# Editing a helical minibinder against a PIN family toxin

The starting design is a 65-residue minibinder that lays two helices against its target, a PIN family toxin component of a toxin-antitoxin system from Aetokthonos hydrillicola. All structures and binding effects here are predictions, made by evaluating modelled interfaces rather than by experiment.

Target sequence: MLRVVFDTNVLISRLLAPKESLPAQAVRLVMEGANADLFSEATFRELGDVLSRAKFDPYLSREKRLYFLSEIRALSEFVTIHRTLSVCRDPRDDKFLDLVVCGNADYLVTGDEDLLNLHPFEGVSILSPASFLARQ

Starting design: MSEEDKKKPLELFKEYHEFLKELQKEFDEAIKKYGKGAFEEIGKDYDKKLFKELYKFLDKLDEIP

A model of the two together, with the target as the first chain:
């Protein structure tokens, strides 16, 4: 029973990359298992903002993007943020740390070196998709 | 948006997708050699290459008028 946060670019990679890619495998392992993938309103809004870009239209149909967002709304665990942090070099990334703390996450899965360099963070393992998958 | 402008995003995606296919072939070969050990042996390099190219792709998309 894993509690996992995926950063936005891991989810974008899952949507753009072949289904056998490691980000896609990591996301599928969590979402198809008896696990919780965690979102906050802030991280969901960021994902929605990225996926709303018209420049994605040639690669990802609007229907696929809307379906993915609706699936998250229906199946993911949404966490209320009651504690905010100021840790990251890019303050826009602090929302992922807020979420792992407030949501009691086991893992944050990310390709961002600034986040990876914070591992371990308050009992949370911050790992790349490959490193996450190696532990499973 | 002109027809040439629309073709440039498709060309960028073709290059990106070809990179992903080649990267995945390299990983699949590592699975044959190391089994599940491939995640530890080449997984860090795989992730770095994959996200580096994703960031390049997204940046190039933002440059298209």
């Amino acid at each position: 029973m894993l509690r996992v946060v995926f950063d936005t670019n891991v989810l974008i990679s899952r949507l753009l990359a072949p289904k056998e890619s490691l980000p896609a495998q990591a996301v599928r392992l969590v979402m198809e298992g008896a696990n919780a993938d965690l979102f906050s309103e802030a991280t969901f809004r960021e994902l929605g903002d990225v996926l709303s870009r018209a420049k994605f239209d040639p690669y990802l149909s609007r229907e696929k993007r809307l379906y993915f967002l609706s699936e998250i709304r229906a199946l993911s665990e949404f966490v209320t943020i009651h504690r905010t942090l100021s840790v990251c070099r890019d303050p826009r990334d602090d929302k992922f740390l807020d979420l792992v703390v407030c949501g009691n996450a086991d893992y944050l899965v990310t390709g961002d070196e600034d986040l990876l360099n914070l591992h371990p963070f308050e009992g949370v393992s911050i790992l790349s998709p490959a490193s996450f998958l190696a532990r499973q | 948006m002109s027809e040439e402008d629309k073709k440039k995003p498709l060309e960028l995606f073709k290059e990106y997708h070809e990179f992903l296919k080649e990267l995945q072939k390299e990983f699949d070969e590592a699975i044959k050699k190391y089994g599940k050990g491939a995640f530890e042996e080449i997984g860090k390099d795989y992730d770095k290459k994959l996200f580096k190219e994703l960031y390049k792709f997204l940046d190039k998309l933002d440059e298209i008028p």

Target residues are always marked "target"; all others are the binder's. Helix 1 runs along target L16, A17, P18, E20, P58 and Y59. On helix 2, F51 nestles among five target residues, D47 hydrogen-bonds to target S128 and the backbone of target A130, and D62 forms a salt bridge with target R53. Each round edits the running best, initially this design.

## Round 1

Problem: L20 lies against target A17 and P18, and L58 against target F56. What does L20->Q + L58->G do?

Solution: The pair is expected to reduce affinity and is dropped. Q20 keeps both neighbors, but G58 makes no lasting contact. Glycine probably costs both hydrophobic contact and helix stability.

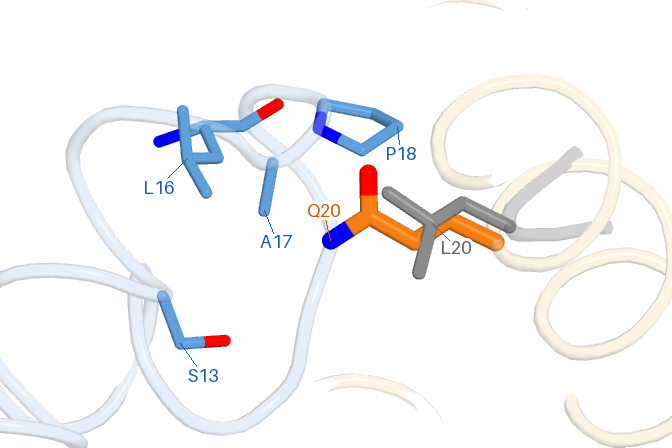
L20->Q beside target L16, A17 and P18, with the old side chain gray, the new one orange and target residues blue. Only one of the repeated predictions is pictured each time, with dashes for its possible hydrogen bonds; the text counts only contacts that most of the models share.

## Round 2

Problem: F13 rests on target Y59, and L50 on target P23. How does F13->I + L50->K fare?

Solution: The variant is far less likely to bind, by the model, which cannot place it reliably. Isoleucine may fit poorly where a ring sat, or lysine may bring charge into a nonpolar contact.

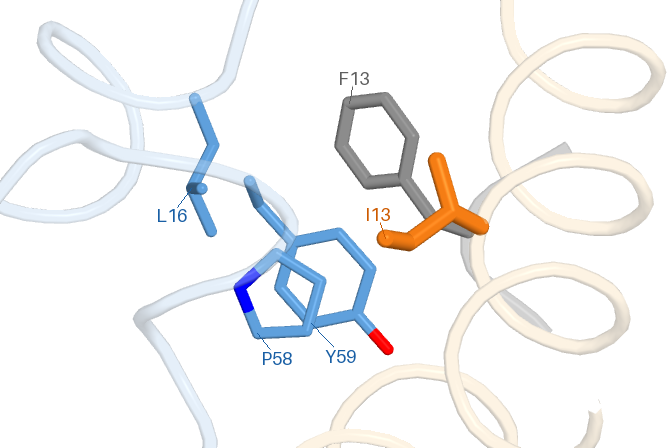
F13->I, laid onto the earlier design's pose, with target L16, P58 and Y59.

## Round 3

Problem: Y55 touches target N9, while the terminal P65 grazes target K55. What follows from Y55->K + P65->D?

Solution: The calculation is about indifferent, so the running best stays. The binder's K55 has no stable partner, D65 forms a salt bridge with target K55, and L54 gains target I12. Gains and losses may cancel.

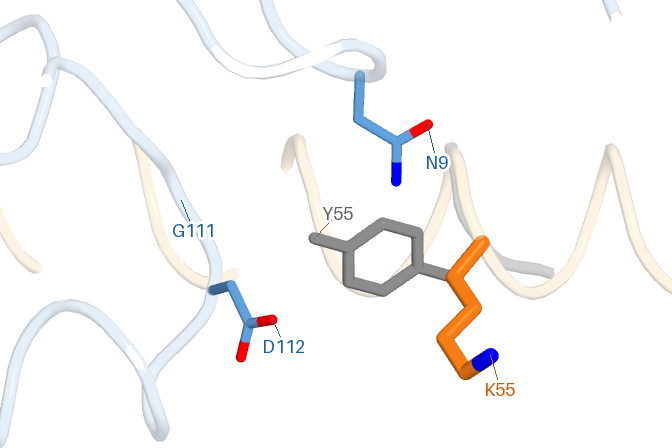
Y55->K near target N9, G111 and D112.

## Round 4

Problem: P9 makes a backbone hydrogen bond to target Y59. D47 bonds to target S128 and A130, and F51 contacts target N9, V10, P23, G111 and P129. What about P9->M + D47->E + F51->E?

Solution: These edits are strongly disfavored by the calculation, and no dependable complex emerges. A carboxylate in the largely nonpolar site of F51 is a plausible cause, though three simultaneous edits leave that open.

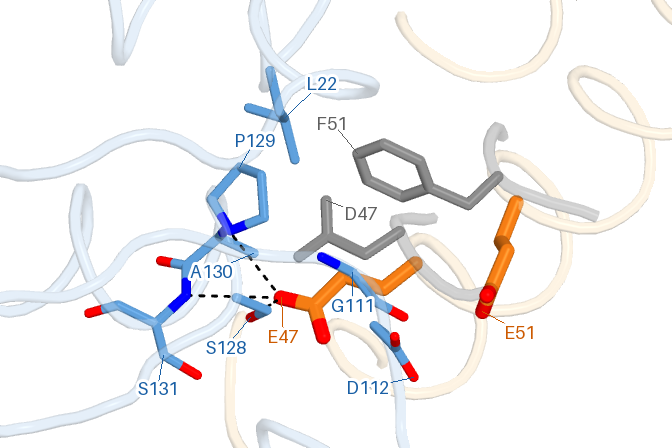
D47->E + F51->E with target G111, S128, P129 and A130.

## Round 5

Problem: Q24 touches target E20 and hydrogen-bonds to its backbone, F27 covers target L22, and E40 brushes target A134. How does Q24->F + F27->L + E40->I compare?

Solution: It is computed to be very unfavorable, with an uncertain binding position. The smaller L27 might leave target L22 uncovered, but no contacts are available to check this.

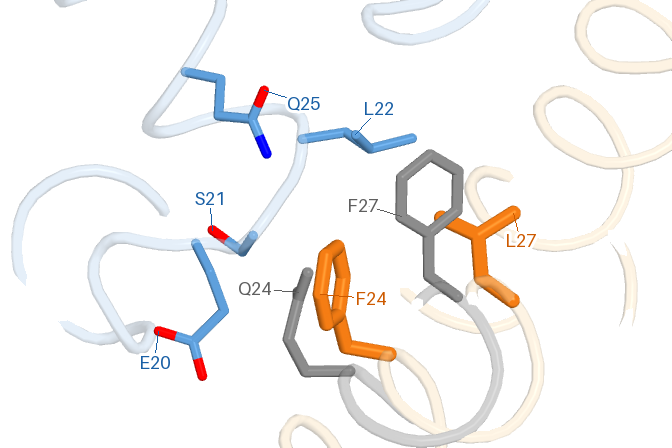
Q24->F + F27->L beside target E20, S21 and L22.

## Round 6

Problem: F39 sits against target L22, L133 and A134, and L50 against target P23. Does F39->Y + L50->I matter?

Solution: Predicted affinity hardly moves, and the edits are not kept. Y39 adds target A130 and I50 retains target P23, while L10 leaves target P58 and the D62 salt bridge disappears. Both sites seem to tolerate similar side chains.

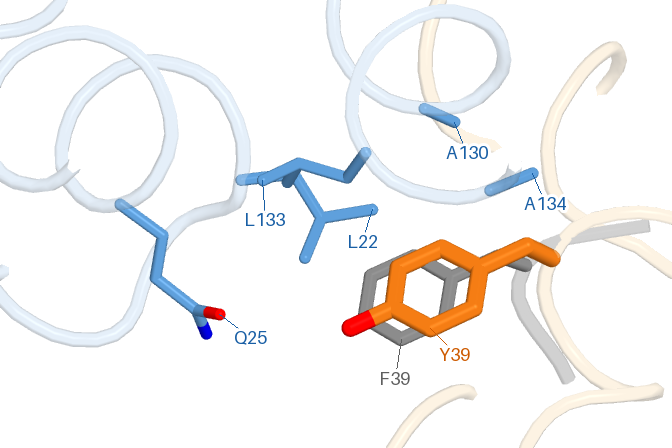
F39->Y among target L22, A130, L133 and A134.

## Round 7

Problem: Y16 meets target L16, L20 meets target A17 and P18, and G43 lies just within reach of target A130. What comes of Y16->F + L20->E + G43->A?

Solution: Binding becomes much less likely, by the model, and no trustworthy arrangement is found. The new glutamate may be repelled by nearby target E20, or the added methyl at position 43 may crowd target A130.

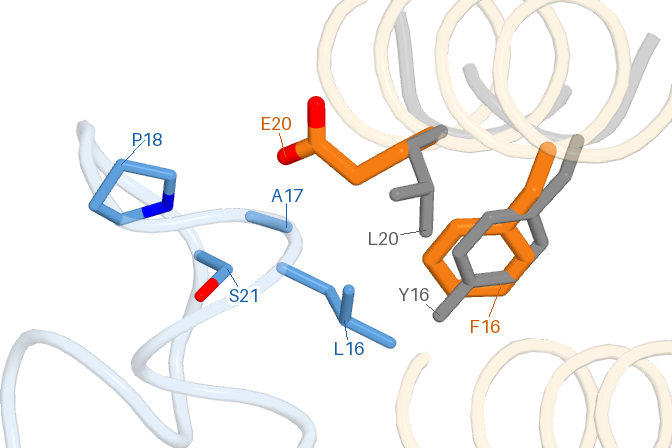
L20->E + Y16->F near target L16, A17 and P18.

## Round 8

Problem: D47 hydrogen-bonds to target S128 and A130, beside the F51 ring against target V10, P23 and P129. What is the effect of D47->E + F51->L?

Solution: A large drop in affinity is expected, and the docking is unreliable. With no charge at position 51 this time, leucine may underfill the site, or the longer glutamate may overshoot the hydrogen-bond partners of D47.

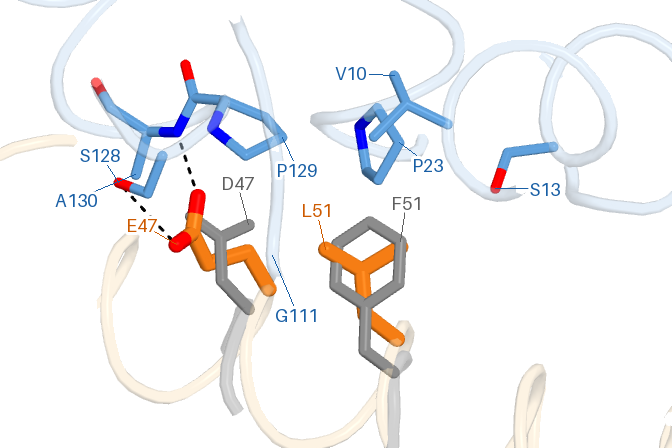
D47->E + F51->L with target V10, P23, S128, P129 and A130.

## Round 9

Problem: F13 leans on target Y59, and E40 only skims target A134. Where does F13->L + E40->W lead?

Solution: The calculation heavily disfavors it and settles on no convincing complex. Alongside round 2, this suggests position 13 prefers a ring, although the bulky W40 could also be responsible.

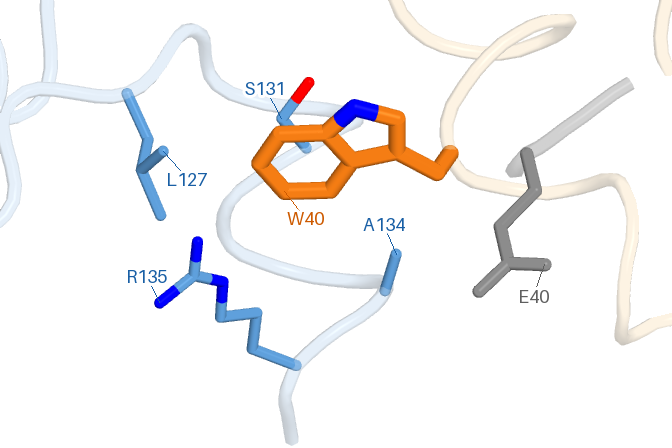
E40->W near target S131, A134 and R135.

## Round 10

Problem: Q24 bonds to the backbone of target E20, and D47 to target S128 and A130. What happens with Q24->D + D47->L?

Solution: The change is computed to be highly unfavorable, leaving the binder without a clear placement. Leucine cannot make the side-chain hydrogen bonds of D47, and D24 would put an acid beside target E20; either could explain it.

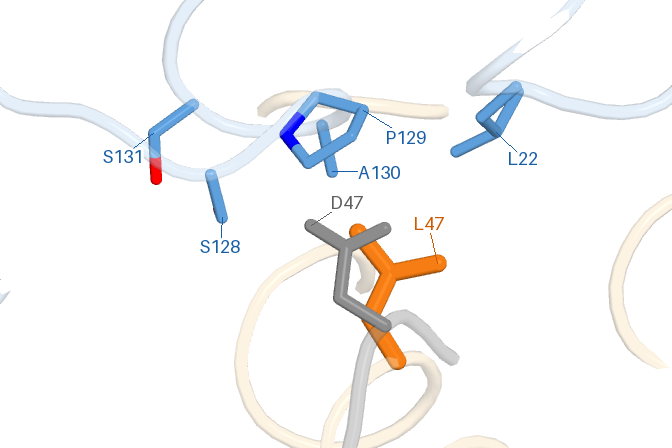
D47->L, laid onto the earlier design's pose, with target S128, P129 and A130.

## Round 11

Problem: Q24 contacts target E20, and I64 makes a backbone hydrogen bond to target K55. How does Q24->Y + I64->V turn out?

Solution: The pair is expected to enhance affinity and becomes the running best. Y24 lies against target E20 without the old hydrogen bond, while V64 keeps its backbone bond. E40 now hydrogen-bonds to target S131 and contacts target A134, but Y46 loses its bond to the backbone of target L22. A small shift in seating may underlie the gain.

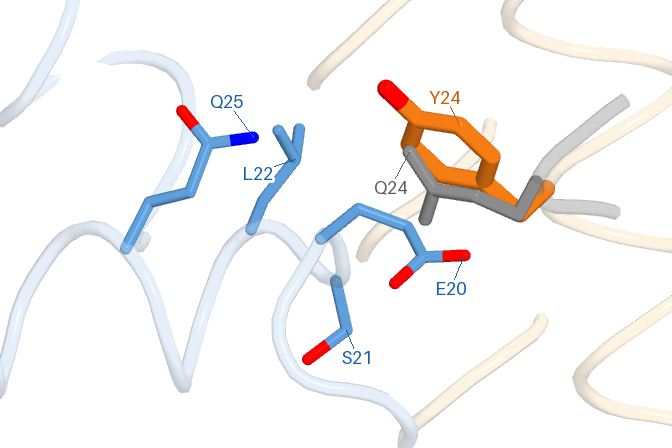
Q24->Y beside target E20, S21 and L22.

## Round 12

Problem: Y16 contacts target L16, and H17 has only a glancing contact with target Y59. What does Y16->F + H17->D change?

Solution: The design is about equally likely to bind, by the model, so the running best stands. Both new residues keep the old contacts, while L20 loses target P18 and F57 loses target L16. The hydroxyl at position 16 appears dispensable.

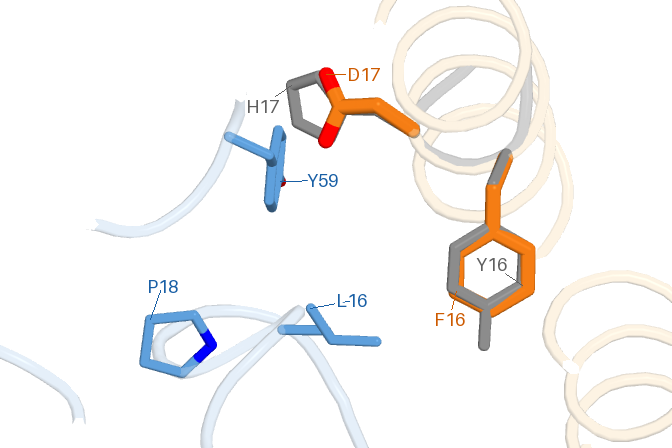
Y16->F + H17->D with target L16, P18 and Y59.

## Round 13

Problem: In the running best, K44 grazes target S128, A130 and S131, and L58 only brushes target N9, R53 and F56. What about K44->L + L58->F?

Solution: The combination is disfavored by the calculation and set aside. F58 does nestle against target I12, V50, R53 and F56, and helix 1 picks up several contacts. However, E40 loses target S131, and L20 loses target P18. Perhaps L44 unsettles the polar patch around target S131, outweighing the added packing.

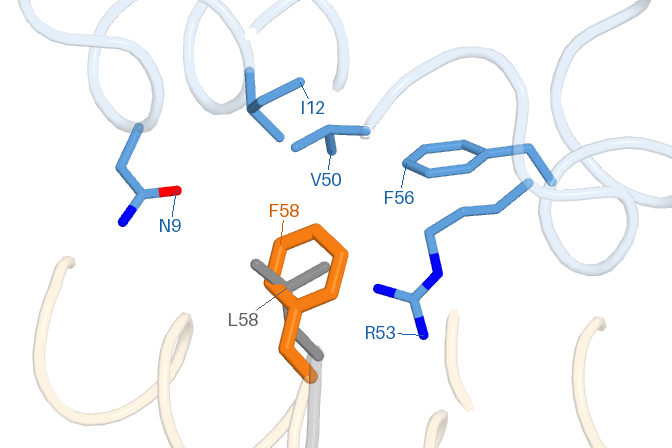
L58->F among target I12, V50, R53 and F56.

## Round 14

Problem: Y24 rests against target E20. D62 has a salt bridge with target R53 and a backbone hydrogen bond to target K55. How does Y24->H + D62->W do?

Solution: It is expected to reduce affinity sharply, and the complex is poorly defined. Tryptophan's bulk may be the trouble, since round 6 lost the salt bridge at little apparent cost, but H24 cannot be excluded.

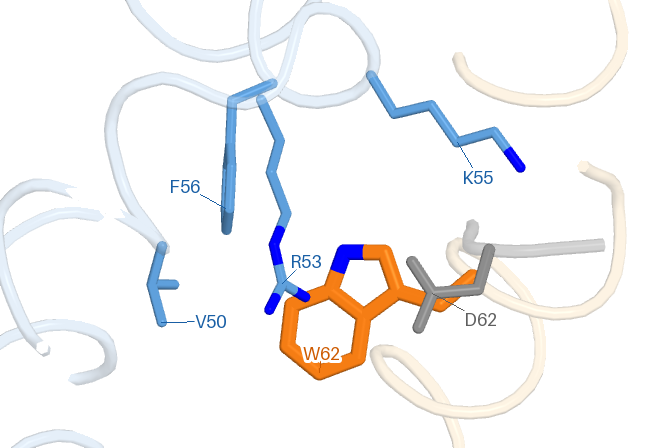
D62->W near target R53, K55 and F56.

## Round 15

Problem: L20 touches target A17 and P18, and Y24 touches target E20. What results from L20->Q + Y24->L?

Solution: The edits are computed to be roughly neutral and are not carried forward. Q20 keeps both contacts and hydrogen-bonds to the backbone of target L16, while L24 reaches target P18 and E20. This tolerance for Q20 points toward G58 as the liability in round 1.

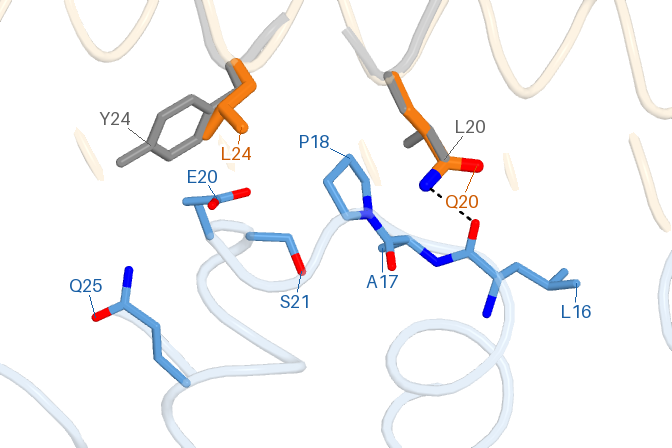
L20->Q + Y24->L along target L16, A17, P18 and E20.

## Round 16

Problem: Y16 lies on target L16, and L58 makes light contact with target N9, R53 and F56. What does Y16->F + L58->F bring?

Solution: This pairing is favored by the calculation and takes over as the running best. F16 keeps target L16, and F58 fills the space between target I12, V50, R53 and F56. L10, F13 and H17 gain target Y59, K55 and P18 respectively, while F39 loses target L22. Fuller packing at position 58 plausibly helps, which would implicate L44 in round 13, though neither edit is tested alone.

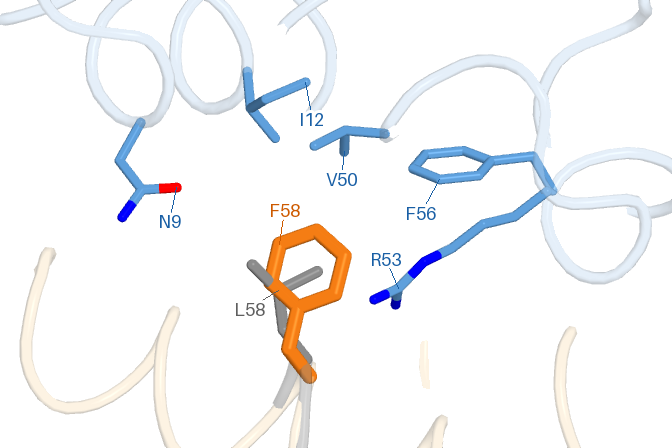
L58->F with target N9, I12, V50, R53 and F56.

## Round 17

Problem: P9 now touches target K55, L20 touches target A17 and P18, and Y24 touches target E20. How does P9->V + L20->N + Y24->L compare?

Solution: The variant is more likely to bind, by the model, and becomes the running best. V9 adds target P58, N20 and L24 preserve the old contacts, and L54 gains target I12. Meanwhile F13, H17 and K21 each lose an interaction. This mixed exchange does not clearly explain the gain.

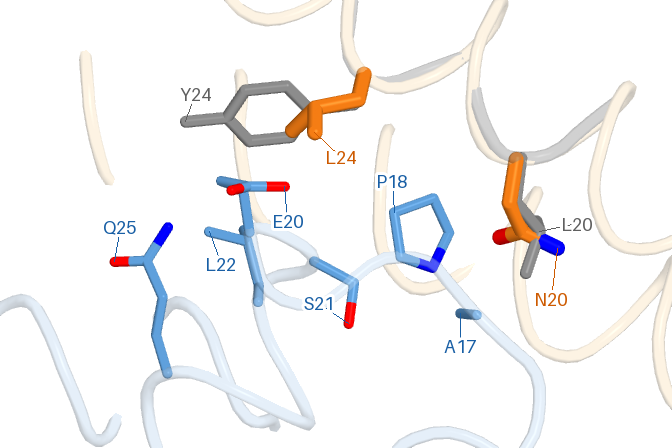
L20->N + Y24->L beside target A17, P18 and E20.

## Round 18

Problem: K21 skims target P18, L24 contacts target E20, and L54 sits against target N9 and I12. What is the result of K21->E + L24->S + L54->K?

Solution: The set is computed to be strongly unfavorable, with no reliable binding geometry, and is discarded. Burying lysine against target I12 is a likely cost, though E21 also adds an acid near target E20 and S24 offers less contact surface.

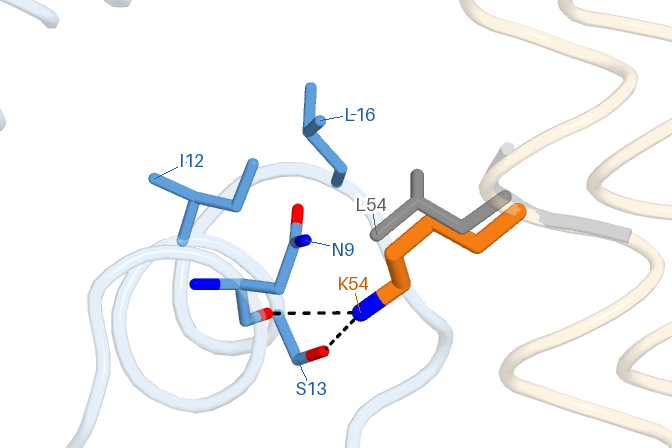
L54->K near target N9, I12 and L16.

## The best design and what the target wants

The overall best comes from round 17. Relative to the start it carries P9->V + Y16->F + L20->N + Q24->L + L58->F + I64->V. It is far more likely to bind, by the model, and its interface is predicted with confidence.

Final design: MSEEDKKKVLELFKEFHEFNKELLKEFDEAIKKYGKGAFEEIGKDYDKKLFKELYKFFDKLDEVP

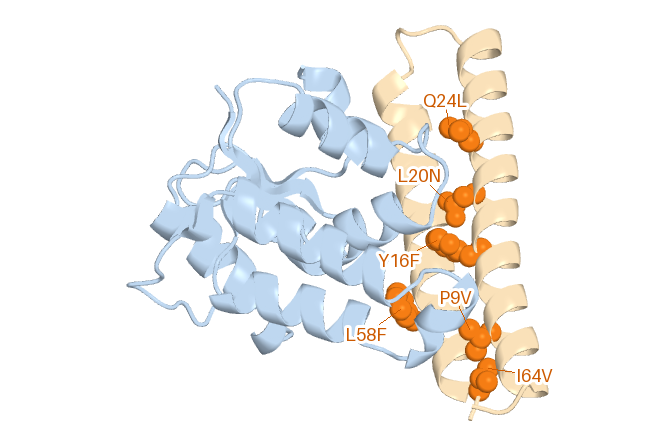
The final complex, with the target pale blue, the binder pale orange and side chains that differ from the start as orange spheres.

The predictions favor a hydrophobic, ring-rich interface: F51 against target V10, P23 and P129, F58 against target I12, V50 and F56, and F13 against target L16, F56 and Y59. Leucines at 50 and 54 and aromatics at 16, 27 and 39 complete it. Polar contacts come from D47 with target S128 and A130, E40 with target S131, D62 with target R53, and backbone bonds from positions 61 and 64 to target K55.

There is more freedom at position 20, which accepts leucine or a neutral amide, and at 24, which accepts glutamine, tyrosine or leucine. Because edits always come in groups, the warnings are inferences. The predictions argue against replacing D47, shrinking F13 or F51, or putting glycine at 58. They also discourage charge at 50, 51 or 54, acids near target E20, and tryptophan at 40 or 62.